Client: The target is a bacterial multiubiquitin domain-containing protein: MPETETKESAEKRPHKFHIKIDRAEYTVTEKVMTGAELRHVPPMPIGADRDLFEVIPGKPDRLIGDTDGVEIHDGIRFFTAPRQINPGA

The starting nanobody, numbered sequentially, is: QVQLVESGGGLVQAGGSLRLSCAASGYTDNILLMGWFRQAPGKEREGVAAMRISSGRTLYADSVKGRFTISRDKGKNTVYLQMDSLKPEDTATYYCAAYVDIDDSHASLHWGQGTQVTVSS

Co-folded model of the target and the binder:
Amino acid sequence: MPETETKESAEKRPHKFHIKIDRAEYTVTEKVMTGAELRHVPPMPIGADRDLFEVIPGKPDRLIGDTDGVEIHDGIRFFTAPRQINPGA
Amino acid sequence: QVQLVESGGGLVQAGGSLRLSCAASGYTDNILLMGWFRQAPGKEREGVAAMRISSGRTLYADSVKGRFTISRDKGKNTVYLQMDSLKPEDTATYYCAAYVDIDDSHASLHWGQGTQVTVSS
């Protein structure tokens, strides 16, 4: 079912991704989101006192900066941690 | 395919200013995010500034807030990075990046070739 680029006549299909941040599940519709955008997904935004990490299967967790883009897929998982617990270099 | 061409880099003294440009061409209606990244020798690439194209909302790394401003042309194909109050630690290759909508589940990340910014004291 090929779709050509149209603005109105071939309505874009709604795409909802289910993501986890800590223990909560959320629905988002952007296939790429920055760290800053992800911080505003919970009803109470994630504050600057916490770091945001992506869980990557088989790899170390990835620290997500505010301007880093993350490709969203269904089931992607994030967690937060207090910023001062693991001081970076 | 989207093509990104940066310009505006160069050598400048500390305290000075530069304005980088990133001209996008090709399939630009599907750009979701545009932004600037930088990489200094021996360091990891880091995000500097980004813009959500649908809203115009801007985002900045803490190290550049108040000094750098991302903006765009009303024509929507060019993004700028105004860099003021430059410091030697801002020395890096600056890359334009764009996330482009491919299909319902994926976006692709496109990079420019980079432009060198050197800040001397």

Consultant: All structures and outcomes here are computed predictions, not measurements.

Client: In the first round, is Asp104Thr predicted to bind more strongly?

Consultant: No, about as well. In CDR3, Asp104 grazes the target's His15, Phe17 and Lys31. Threonine settles against His15, and the binder's Ala107 gains a backbone hydrogen bond to target Glu71, without evident benefit. The starting design remains the incumbent.

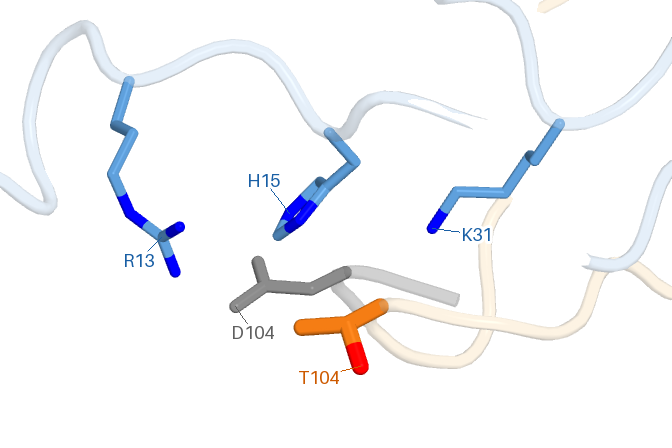
Asp104Thr near target Arg13, His15 and Lys31, with the old side chain gray, the new one orange and target residues blue. Dashes in these pictures mark polar contacts in a single prediction; the discussion ignores those that don't recur across predictions.

Client: Pick the word for Arg52Glu's predicted binding: stronger or weaker?

Consultant: Far weaker, so it is dropped. Arg52 in CDR2 forms salt bridges with the target's Glu30 and Glu37, packs against Glu30 and hydrogen-bonds to Val32's backbone. The variant has no reliable pose, plausibly because glutamate brings negative charge between two acids.

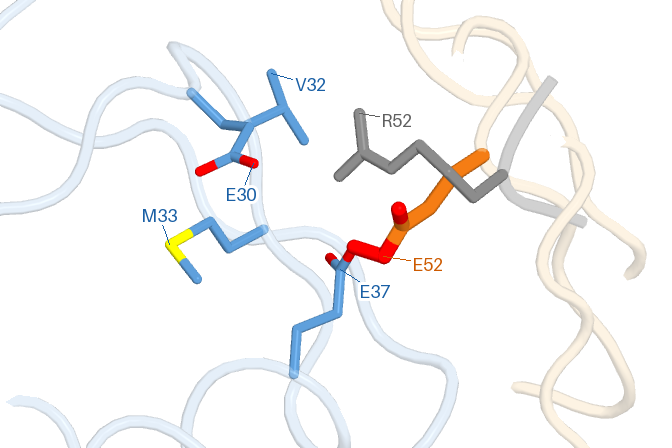
Arg52Glu with target Glu30, Val32, Met33 and Glu37.

Client: Is Asp103Ser expected to be a better binder than the incumbent?

Consultant: No, they're on par, and Asp103 stays. Both versions of this CDR3 residue make a backbone hydrogen bond to target Lys31, which apparently doesn't need the acidic side chain.

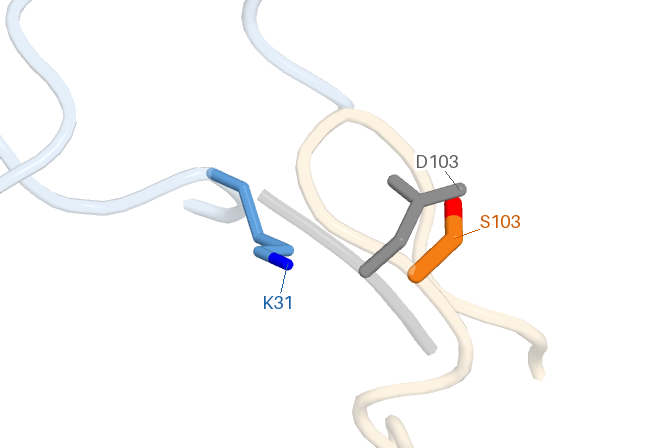
Asp103Ser with target Lys31.

Client: Is Ser105Thr bad news for binding?

Consultant: No, predicted binding rises, making this the incumbent. Ser105 in CDR3 only brushes the target's Phe17, Lys31, Glu71 and Ile72. Threonine packs against His15 and Phe17, its extra methyl probably giving those rings more surface to meet.

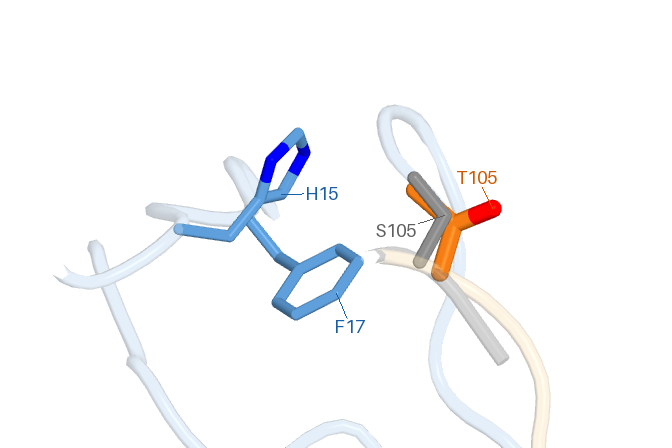
Ser105Thr with target His15 and Phe17.

Client: Does Thr105Pro make a stronger binder?

Consultant: No, a weaker one in the predictions, so Thr105 stays. Proline keeps target Phe17 but loses His15, and the binder's Leu32 stops packing against target Lys31. Proline's constrained backbone may reshape the loop.

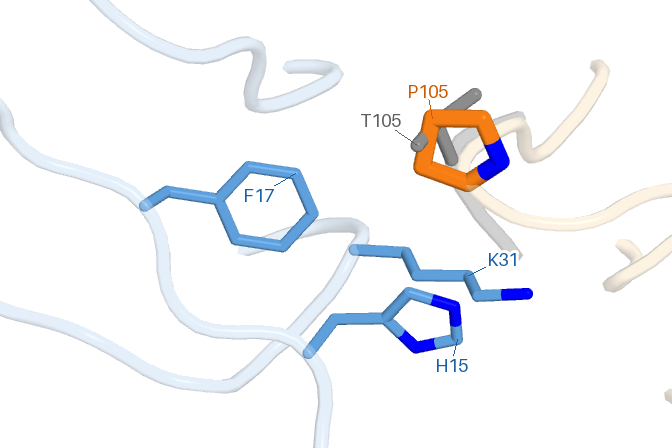
Thr105Pro with target His15, Phe17 and Lys31.

Client: And Asp101Ser, stronger or weaker?

Consultant: Stronger, as modelled, and it becomes the incumbent. This CDR3 position trades a salt bridge with target Lys31 for a hydrogen bond to it. That alone doesn't explain the gain, but a neutral hydroxyl may cost less to pull out of water than a carboxylate.

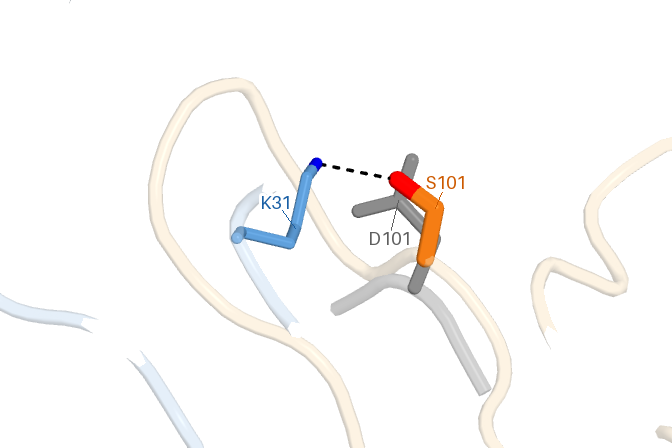
Asp101Ser with target Lys31.

Client: Does Ser55Thr bind better than the incumbent?

Consultant: No, they're predicted to be level, so Ser55 stays. Neither residue makes lasting contact with the target from this CDR2 position, leaving the added methyl little to do.

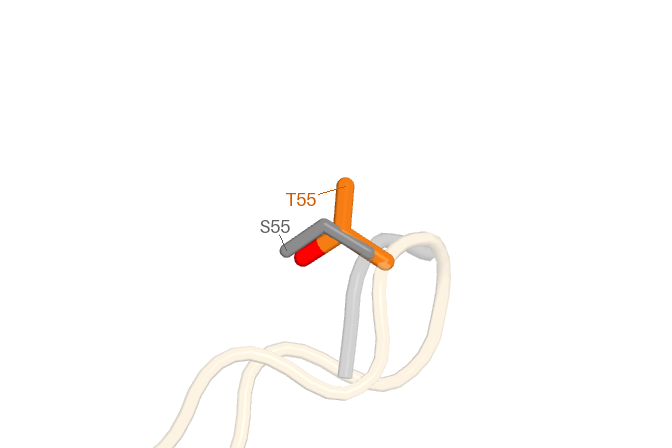
Ser55Thr, with no target residue close enough to draw.

Client: Is Tyr99Leu bad news?

Consultant: Yes, predicted binding suffers badly, and it is rejected. Tyr99 in CDR3 rests on the target's Val32 and Gly69 and hydrogen-bonds to Gly69's backbone. Leucine yields no dependable pose. Glycine leaves backbone exposed, which a flat ring probably covers better than a shorter, branched side chain.

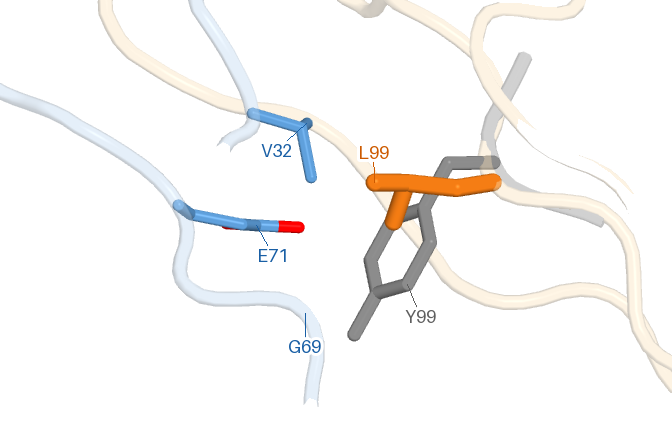
Tyr99Leu laid onto the earlier design's pose, with target Val32, Gly69 and Glu71.

Client: Is Leu33Val/Arg52Tyr/Leu59Phe a stronger binder?

Consultant: No, it is predicted to be much weaker, and the incumbent stands. Leu33 in CDR1 packs against the target's Val32 and Thr34, Leu59 in CDR2 against Thr34 and Ala36, and Arg52 holds the two glutamates. The variant cannot be placed confidently. Losing the salt bridges is a plausible cause, but the three mutations can't be separated.

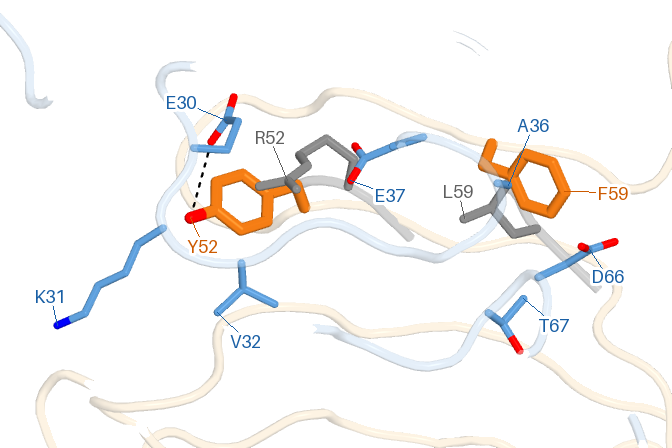
Arg52Tyr and Leu59Phe with target residues including Glu30, Val32, Ala36 and Glu37.

Client: Which word fits Tyr99Trp, stronger or weaker?

Consultant: Stronger, by prediction, so this is the new incumbent. Tryptophan still covers the target's Val32 and Gly69, without tyrosine's hydrogen bond. The binder's Leu32 gains packing on Val32 and its Ala50 on Thr67, while Arg52 loses its packing on Glu30 but keeps the salt bridges. Taken with the leucine result, this suggests broad aromatic surface matters more than the hydroxyl.

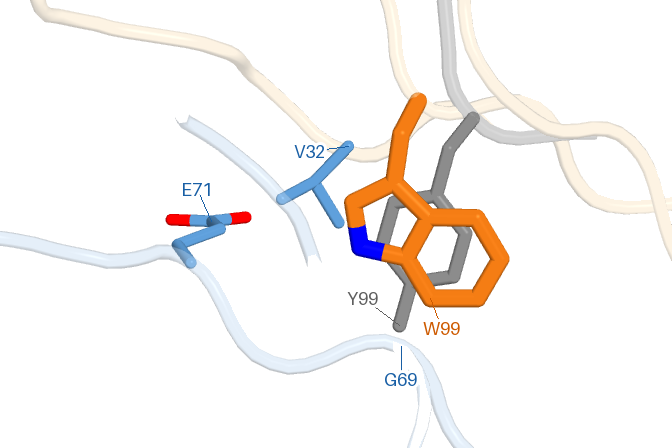
Tyr99Trp with target Val32, Gly69 and Glu71.

Client: Is Arg52Phe better than the incumbent?

Consultant: No, it's predicted to be far poorer, with no trustworthy pose, and Arg52 stays. Phenylalanine has bulk, but its side chain can neither pair with the target's Glu30 and Glu37 nor hydrogen-bond to Val32's backbone. Merely avoiding negative charge seems insufficient.

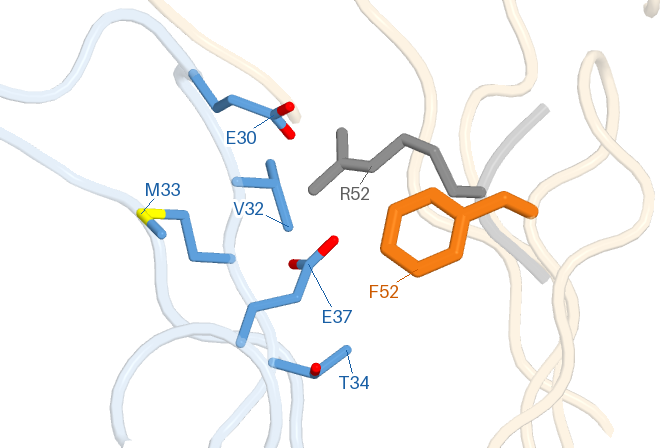
Arg52Phe with target Glu30, Val32, Met33, Thr34 and Glu37.

Client: Is His106Thr/Ser108Thr/Leu109Lys bad news for binding?

Consultant: No, computed binding improves, and all three CDR3 mutations carry forward. Positions 106 and 108 just skim the target's Lys31 and Glu71 respectively, before and after. Leu109 skims Glu71 too, whereas Lys109 makes a backbone hydrogen bond to it, though it also sits near the like-charged target Arg62. That bond may help, but the credit belongs to the set.

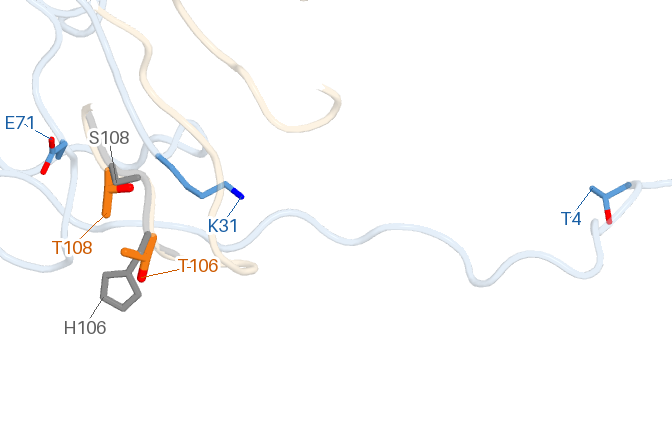
His106Thr and Ser108Thr with target Thr4, Lys31 and Glu71.

Client: Is the Arg57Asp variant stronger?

Consultant: No, it is expected to bind about as well, and Arg57 stays. Neither residue at this CDR2 position steadily touches the target, which probably explains why charge reversal is tolerated here, unlike at 52.

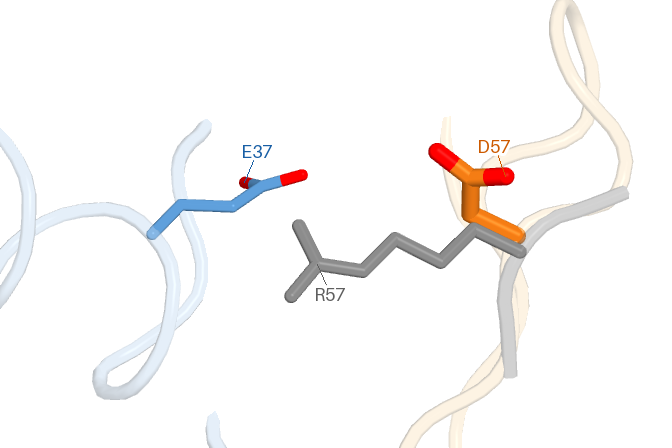
Arg57Asp with target Glu37.

Client: Stronger or weaker for Met34Val/Ile102Val/Lys109Leu?

Consultant: Neither; predicted binding is about equal, so the incumbent holds. Binder positions 34 in CDR1 and 102 in CDR3 make no lasting target contact either way. Leucine at 109 gives up the backbone bond to target Glu71 but also removes the like charge near Arg62. Those effects may cancel, and Lys109 looks dispensable, at least in this combination.

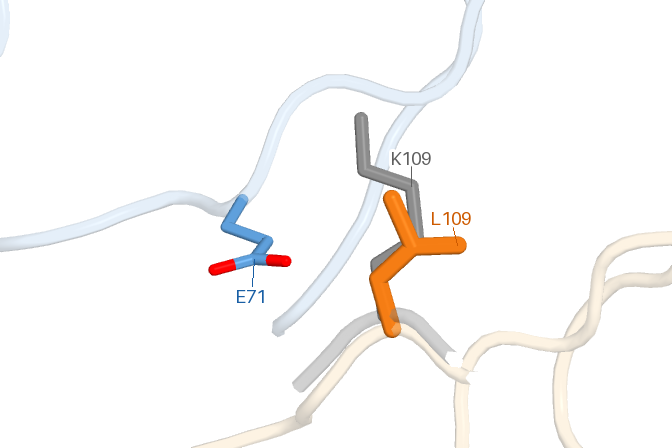
Lys109Leu with target Glu71.

Client: Does Leu32His/Arg52Leu/Asp103Trp outperform the incumbent?

Consultant: No, its modelled binding is much poorer, and it is discarded. His32 in CDR1 preserves the packing on the target's Lys31 and Val32. Leu52 lies against Glu37 without arginine's salt bridges or hydrogen bond, and Trp103 loses the backbone bond to Lys31.

Elsewhere in the binder, Ser101 loses its bond to Lys31, Lys109 its bond to Glu71, and Thr105 its packing on His15. New hydrogen bonds from Trp99 to Glu71 and from Thr105's backbone to Lys31 don't compensate. Removing Arg52 is a likely contributor, though it isn't isolated here.

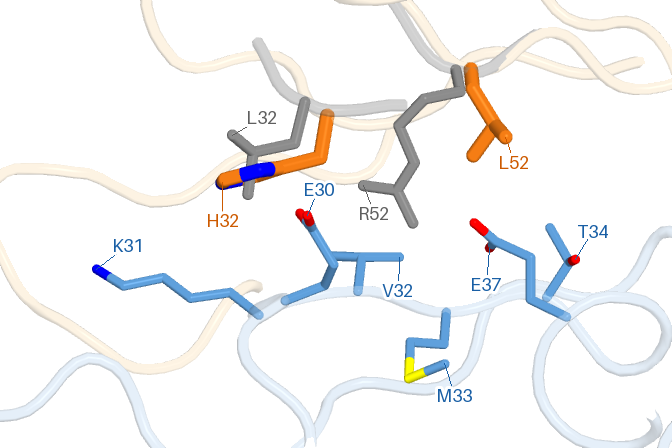
Arg52Leu and Leu32His with target residues including Glu30, Lys31, Val32 and Glu37.

Client: Does Leu33Gly hurt binding?

Consultant: Yes, severely in the predictions, so Leu33 stays. Glycine removes the side chain that lies against the target's Val32 and Thr34, and no convincing pose emerges. It probably leaves a gap and loosens CDR1.

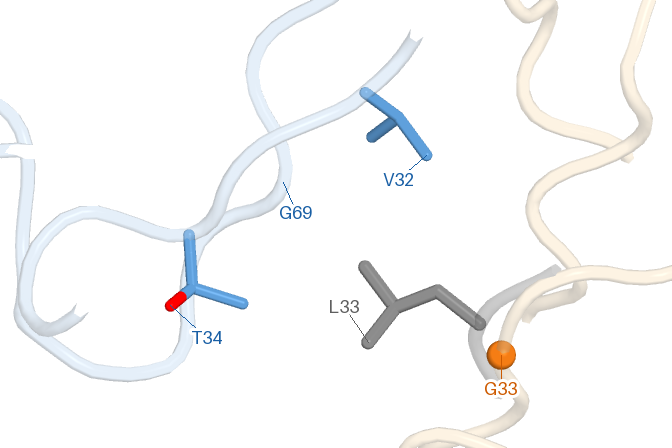
Leu33Gly laid onto the earlier design's pose, with target Val32, Thr34 and Gly69.

Client: Is Ala50His a stronger binder?

Consultant: No, it's predicted to be weaker, and Ala50 stays. Both versions of this CDR2 residue pack against target Thr67. Histidine adds a hydrogen bond to Thr67's backbone, and the binder's Gly47 and Leu59 also gain contacts with that residue. These additions don't explain the decline; crowding or burial of a polar ring might.

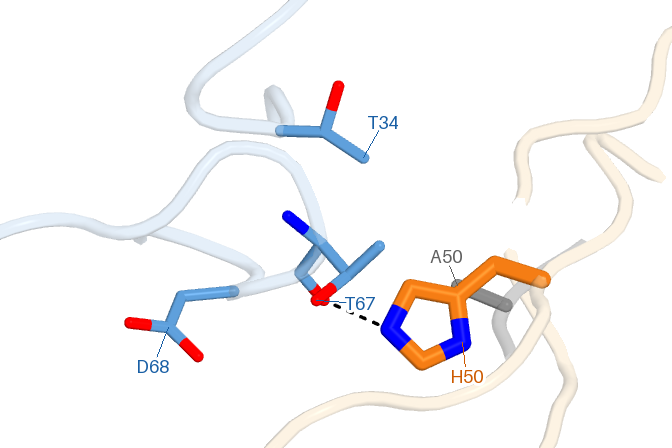
Ala50His with target Thr34, Thr67 and Asp68.

Client: Which design is best overall?

Consultant: The one carrying Tyr99Trp/Asp101Ser/Ser105Thr/His106Thr/Ser108Thr/Leu109Lys, all in CDR3. It is predicted to bind far better than the start, with a confidently modelled interface: QVQLVESGGGLVQAGGSLRLSCAASGYTDNILLMGWFRQAPGKEREGVAAMRISSGRTLYADSVKGRFTISRDKGKNTVYLQMDSLKPEDTATYYCAAWVSIDDTTATKHWGQGTQVTVSS

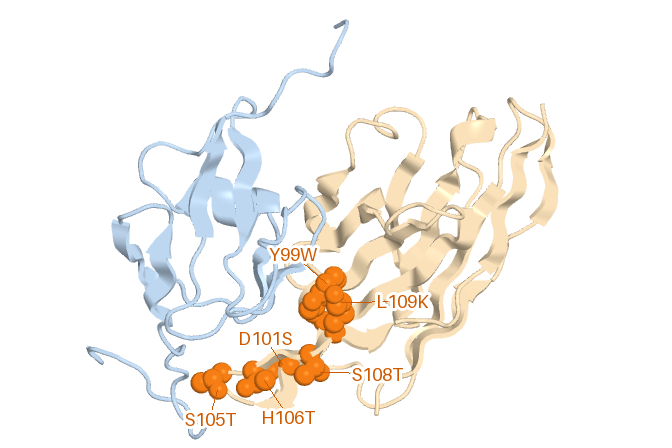
The final complex, with the target pale blue, the binder pale orange and side chains that differ from the start as orange spheres.

Client: So what does this target want from a binder?

Consultant: The predictions favor arginine at binder position 52, bridging the target's Glu30 and Glu37 and bonding to Val32's backbone. They favor a large aromatic at 99, with tryptophan the best tried, covering Val32, Gly69 and, in the final design, Glu71. Leu33 supplies hydrophobic packing on Val32 and Thr34. Leu32 and Leu59 extend that surface, though neither is changed alone.

Around the target's Lys31, they prefer serine to aspartate at binder position 101, while either supports the backbone bond at 103. Threonine suits 105, against target His15 and Phe17, and small alanine suits 50, against Thr67. The Thr106, Thr108 and Lys109 set helps as a group, whereas the mutations tried at 55, 57 and 104 change little.

They argue against replacing Arg52, stripping the side chain from 33, or placing leucine at 99, proline at 105 or histidine at 50. Extra contacts alone don't guarantee better predicted binding.